Side-chain swaps in a minibinder against an HPt domain-containing protein

The starting design is a 77-residue helical minibinder, set against an HPt domain-containing protein from Paracoccaceae. All structures and binding effects here are computed predictions, not measurements.

Target: MAAITRLEPSESIAVDCSAVATLFRTHGSLLAEDVLMGHVEQITDRIAALDAAIGTPGCAPIAETARMLSGLATEIGLTSLAHTLTAVAQAETAGNHAAVPALWNRVKRIGDLSLVRLWDMPQLRM

Starting design: MRSGRRLSLEEIKERMEEIEERFKEAARERGEDRERALEEAEEIIEDLEEHFARYPGDRRLSRRLSAYRKFLNFVKR

Computed backbone of the complex, before any changes:
Amino acid sequence: MAAITRLEPSESIAVDCSAVATLFRTHGSLLAEDVLMGHVEQITDRIAALDAAIGTPGCAPIAETARMLSGLATEIGLTSLAHTLTAVAQAETAGNHAAVPALWNRVKRIGDLSLVRLWDMPQLRM
Amino acid sequence: MRSGRRLSLEEIKERMEEIEERFKEAARERGEDRERALEEAEEIIEDLEEHFARYPGDRRLSRRLSAYRKFLNFVKR
């Protein structure tokens, strides 16, 4: 049996800390934190909903939802997640449905690793 | 968490920091160690959810706790 340890995606996890810093500078800490937490909730809820749809042919607007989530991820600096969500949307739009499951697994792995990075951001220190 | 009494802001912050440390631990672990970290985080989340049900008022902290719950549900799959 081949041992499956940690298979890292071919991309490193990139987080744009300046996006979060800009959000806080522009809106102040109360509003910015509220926006950021709302994005976390929306990203996690919508990825879970799409996960159910990925295995069902012709269901749900996968490309449109992935693009919207890519925008949310970009706004809070989750650059690797945003790029991978864009790749899902591009594959779906191009009719490359065979590529979508593998890209989606990558979204889930990158999402896990990316979202946890938010808890280390200095703007969120209590 | 002390049963029934209002926690101070500092006590709440310490618990939230522990939740975040358990999330980071879970991200770098697998199997039982990951499960244990997530269970520990969930216990604290539940305690704070009960606390905020009894002593509402700090919207910033309640919002953050809601985000912790959503993140936990996301990573437990």

The binder's third helix makes most of the contacts. Its Arg60, Arg63, Arg64 and Lys70 pair with an acidic stretch of the target (Glu33, Asp34, Glu41, Asp45), while its Phe71 and Phe74 lie against a largely nonpolar patch that includes Ile47, Leu115 and Trp119. The first helix runs past target Val116, Trp119 and Met126. Each trial is compared with the baseline, the best design so far.

Trial 1. Should R77L be made, recognition of the target is predicted to improve. The binder's terminal arginine sits near target Lys108, positive against positive. Leucine removes that side-chain charge and packs against target Ala48, Asp51 and Lys108. Relief of repulsion is a likely reason, perhaps helped by the packing. This design becomes the baseline.

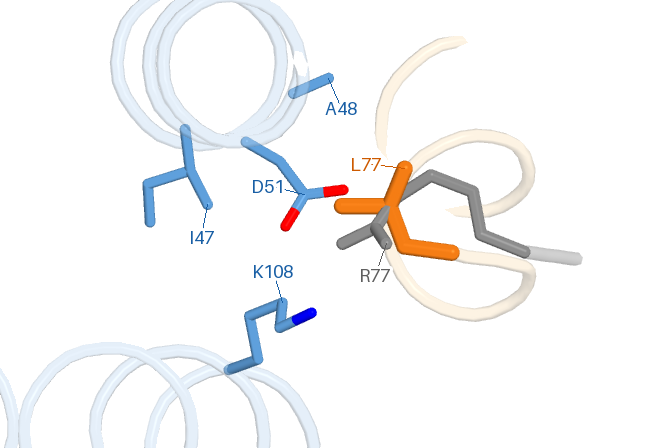
R77L beside target Ile47, Ala48, Asp51 and Lys108, with the old side chain gray, the new one orange and target residues blue. In every panel, a dashed line is a polar contact in that particular model; the description keeps to bonds found in a majority of the models.

Trial 2. As I read the models, K13I, G57S and S66N together are a non-event for binding. Ile13 rests on target Met126 as lysine does, and loop position 57 stays off the interface. Asn66 preserves serine's hydrogen bond to target Glu41 and adds some packing. The baseline stands.

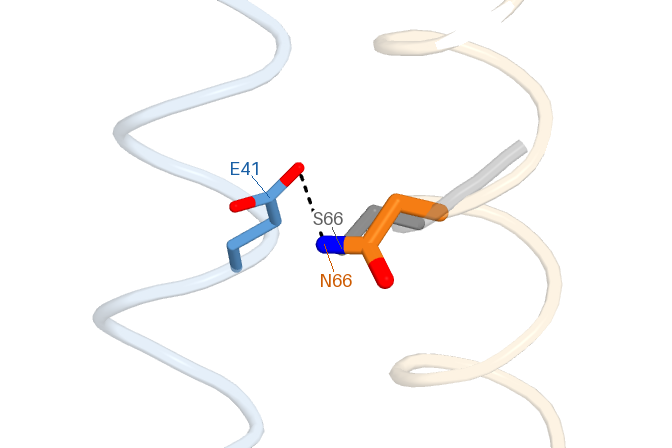
S66N beside target Glu41.

Trial 3. Following M16I, Y68L and L77A, predicted binding is about the same. Ile16 and Leu68 keep their respective target partners, Met126 and Trp119. Ala77 gives up leucine's packing, which suggests that shedding arginine's charge matters more, though new contacts elsewhere could compensate. Leu77 stays.

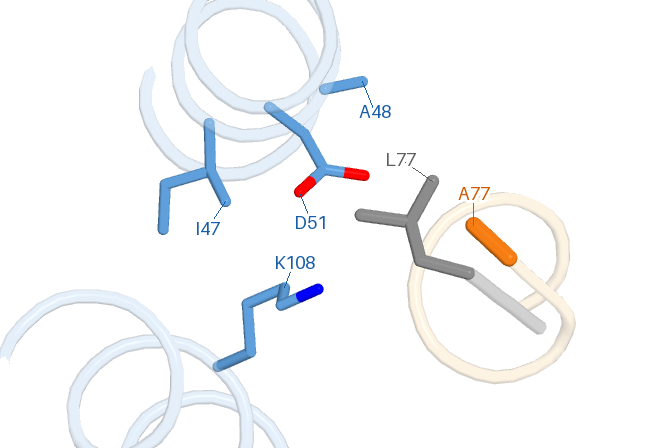
L77A with target Ile47, Ala48, Asp51 and Lys108.

Trial 4. With M1S, A67V and F71H, recognition is expected to improve. Position 1 makes no lasting contact either way. Larger than alanine, Val67 keeps target Met37 and also packs against Val40, Glu41 and Trp119. His71 retains phenylalanine's packing on target Leu115 and Val116, while its polar ring hydrogen-bonds to Asp112 and Trp119. The binder's first helix loses some packing. Better filling and polar pairing are both plausible causes, but neither is isolated. All three swaps enter the baseline.

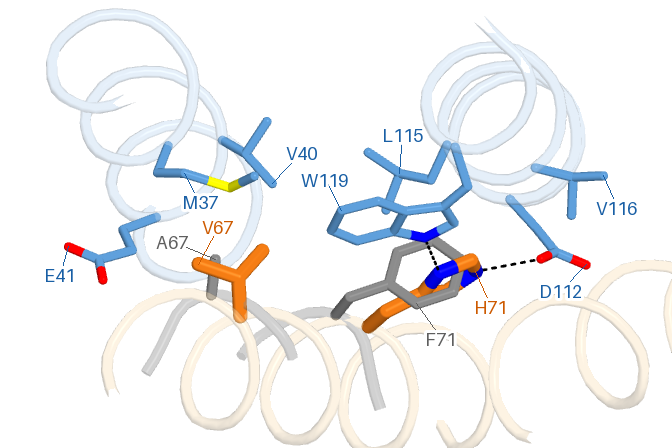
F71H and A67V among target Met37, Val40, Glu41, Asp112, Leu115, Val116 and Trp119.

Trial 5. I read E20K, K70A and F74W as making no real difference to predicted binding. Lys20 stays on target Trp119 and adds a hydrogen bond to its backbone. Ala70 forfeits the salt bridge to target Asp45 and touches Thr44 instead. Trp74 spreads farther than phenylalanine, reaching target Ile43, Leu81 and Val107. Gains and losses may cancel; nothing is carried forward.

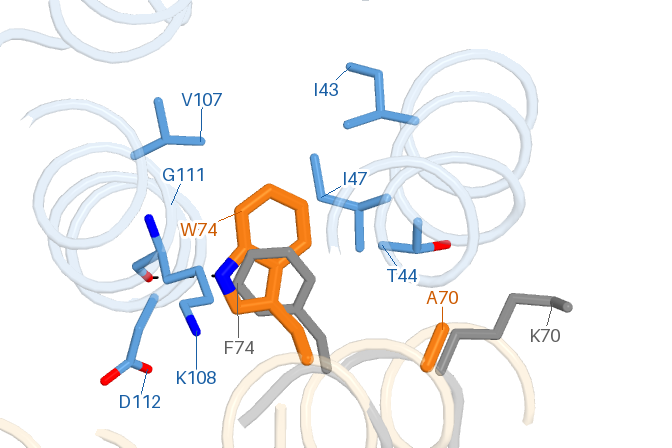
F74W and K70A near target Ile43, Thr44, Ile47, Val107, Lys108, Gly111 and Asp112.

Trial 6. After E17Q, modeled binding is essentially unaltered. The first-helix glutamate only grazes target Met126, and neutral glutamine settles against it more fully. This peripheral contact seems to count for little, and Glu17 stays.

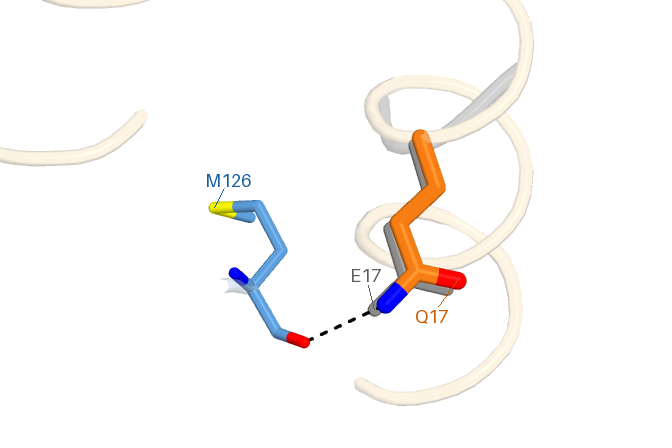
E17Q next to target Met126.

Trial 7. Should E17F, R34Y and R63L be made, recognition is predicted to continue much as before. Phe17 merely brushes target Met126. Binder Tyr34 loses arginine's salt bridge to target Asp112. Leu63 packs on target Asp34 and Met37 but cannot bridge to Asp34 or Glu41, although binder Ser66 picks up a hydrogen bond to the latter. These exposed charge pairs appear dispensable. The baseline holds.

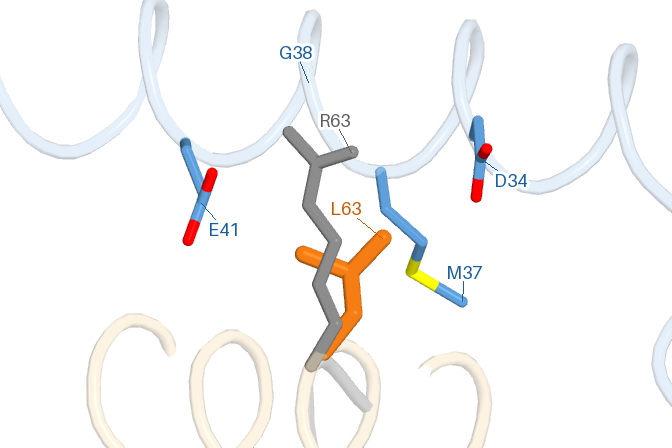
R63L facing target Asp34, Met37, Gly38 and Glu41.

Trial 8. The way I see it, A27I is a non-event for predicted binding. The first-helix alanine hardly reaches target Asp112, Leu113 and Val116, whereas isoleucine packs against them. The contacts do not explain why the closer fit brings no benefit. Ala27 remains.

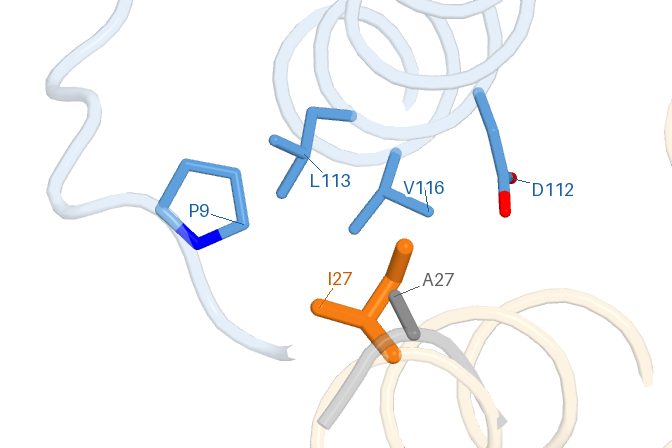
A27I with target Pro9, Asp112, Leu113 and Val116.

Trial 9. Following K13H, R63Q and H71Y, computed binding is little changed. His13 keeps target Met126, while Gln63 gives up arginine's salt bridges. Tyr71 packs on target Leu115 and Trp119 without histidine's hydrogen bonds, and the binder's first helix regains some packing. Those bonds may therefore be replaceable. The baseline is kept.

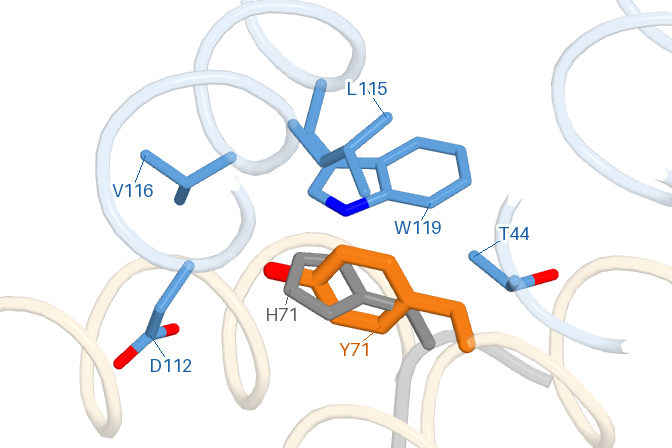
H71Y among target Thr44, Asp112, Leu115, Val116 and Trp119.

Trial 10. With R30H, recognition is expected to stay about level. The binder's loop arginine lies against target Ile4 and Arg6, while the shorter histidine only skims Glu8. This loop-to-loop contact probably contributes little. Arg30 stays.

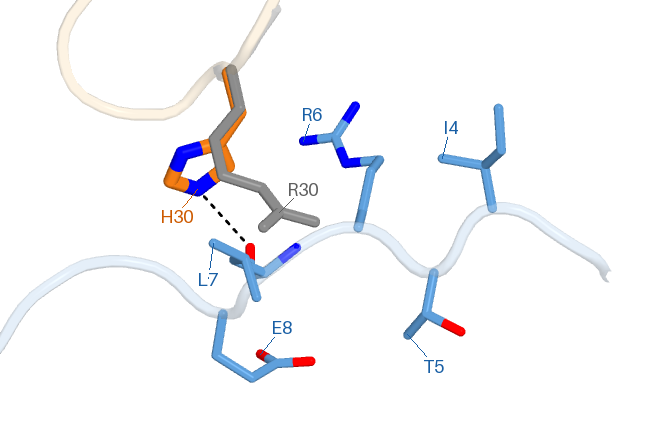
R30H alongside target Ile4, Thr5, Arg6, Leu7 and Glu8.

Trial 11. By my reading, E20S, K70P and F74P are a large loss for predicted binding. Ser20 trades target Trp119 for Val116, Pro70 loses the salt bridge to Asp45, and Pro74 no longer holds the surface around Ile47. The binder shifts, and its Val67 leaves target Met37. Proline lacks the backbone NH that a helix needs, so distortion of the third helix is the likely cause, though the swaps are not separated. All are discarded.

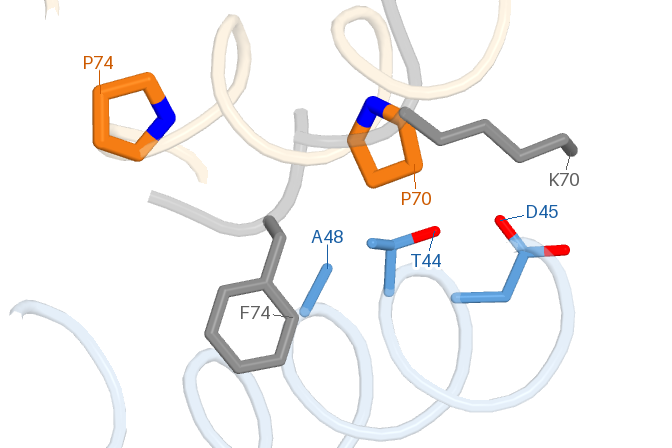
F74P and K70P near target Thr44, Asp45 and Ala48, with the old binder laid onto the new pose.

Trial 12. After M16I, R30S and K70H, predicted binding is about unchanged. Ile16 keeps target Met126, and Ser30 lets go of the target's loop. His70 stays against target Glu41 and replaces the Asp45 salt bridge with a hydrogen bond, apparently an adequate substitute. The baseline stands.

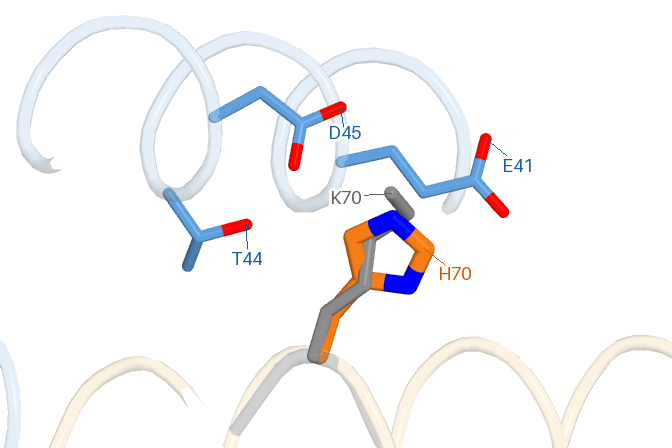
K70H beside target Glu41, Thr44 and Asp45.

Trial 13. Should E20L, R28K and R30M be made, recognition should hold steady in the models. Leu20 lies on target Trp119 as glutamate does, so a more hydrophobic partner shows no evident advantage. Position 28 remains out of contact, and Met30 loses target Ile4 and Arg6. None is adopted.

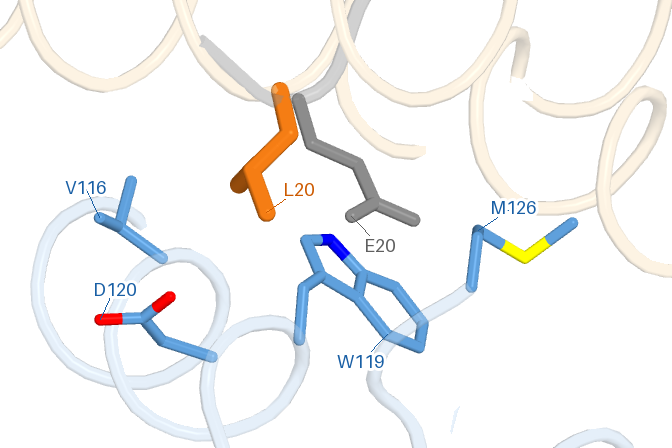
E20L with target Val116, Trp119, Asp120 and Met126.

Trial 14. I take F74T to be roughly neutral for predicted binding. Phenylalanine covers target Thr44, Ile47, Lys108, Gly111 and Asp112, while threonine makes only glancing contact with Thr44 and Ile47. That so much packing can go suggests the loss in trial 11 owes more to the prolines than to the missing ring. Phe74 is retained.

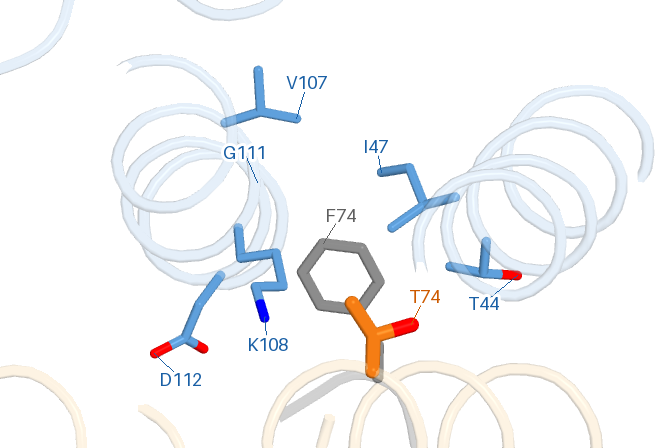
F74T among target Thr44, Ile47, Val107, Lys108, Gly111 and Asp112.

Trial 15. Following K70F, modeled binding is much the same. The ring packs on target Glu41 and Asp45 without lysine's salt bridge, and binder His71 loses its hydrogen bond to target Asp112. Neither interaction looks essential. Lys70 stays.

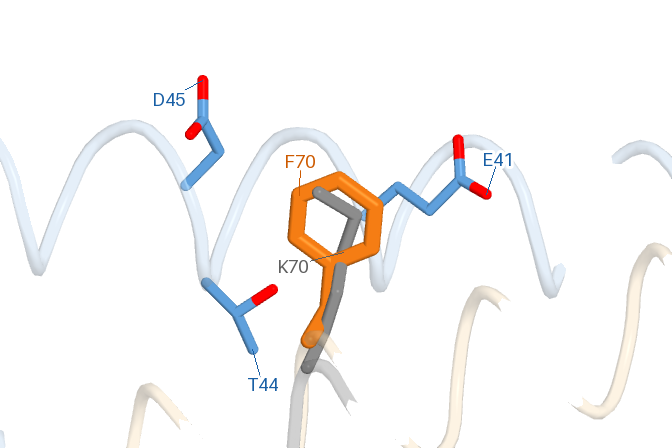
K70F against target Glu41, Thr44 and Asp45.

Trial 16. With E20I, R64F and L77Q, recognition is predicted to remain about the same. Ile20 keeps target Trp119. Phe64 exchanges arginine's salt bridge to target Glu33 and hydrogen bond to the Leu124 backbone for packing on Glu33 and Met37, while still touching Leu124 and Met126. Gln77 scarcely reaches target Lys108 but is uncharged, again consistent with charge being what matters there. The baseline is unchanged.

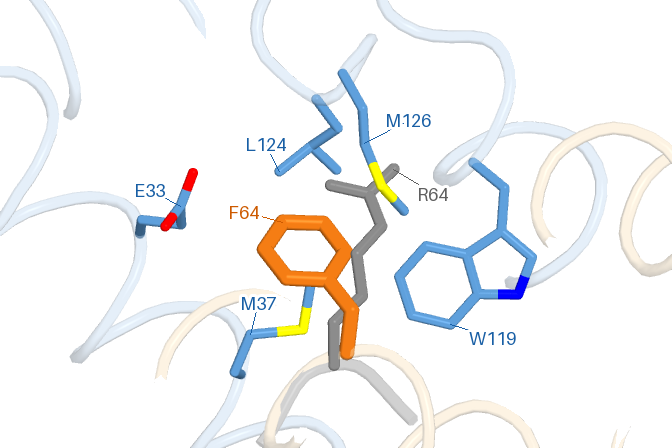
R64F among target Glu33, Met37, Trp119, Leu124 and Met126.

The best design comes from trial 4 and carries M1S, A67V, F71H and R77L. It is predicted to bind far better than the start, with a confidently modeled interface.

Final design: SRSGRRLSLEEIKERMEEIEERFKEAARERGEDRERALEEAEEIIEDLEEHFARYPGDRRLSRRLSVYRKHLNFVKL

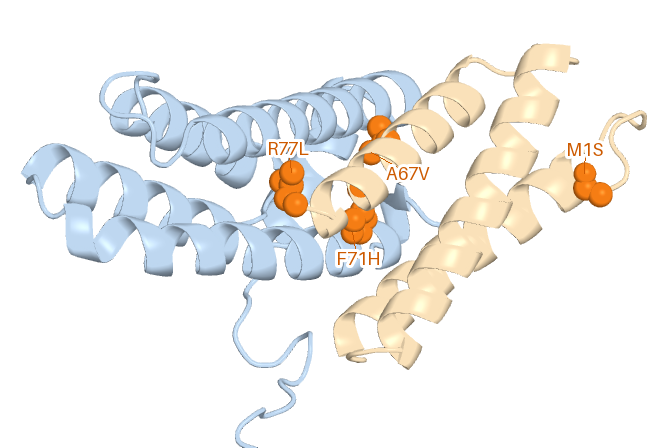
The final complex, with the target pale blue, the binder pale orange and the side chains that differ from the start as orange spheres.

For this target, the predictions favor an unbroken third helix carrying the interface. At binder position 77 they favor an uncharged side chain beside target Lys108, with leucine the one tested alone. They also favor, as a pair, a compact hydrophobic valine at 67 against target Met37, Val40 and Trp119, and a ring at 71 near Leu115 and Trp119. Histidine there adds hydrogen bonds, though tyrosine is tolerated alongside other swaps.

Binder arginines at 60, 63 and 64 and lysine at 70 complement the target's acidic stretch, but the latter three can each be replaced with little predicted cost. Position 74 accepts large or small side chains, and extra packing from the first helix brings no clear gain. The things to avoid are a positive charge at 77 and, most probably, prolines within the third helix.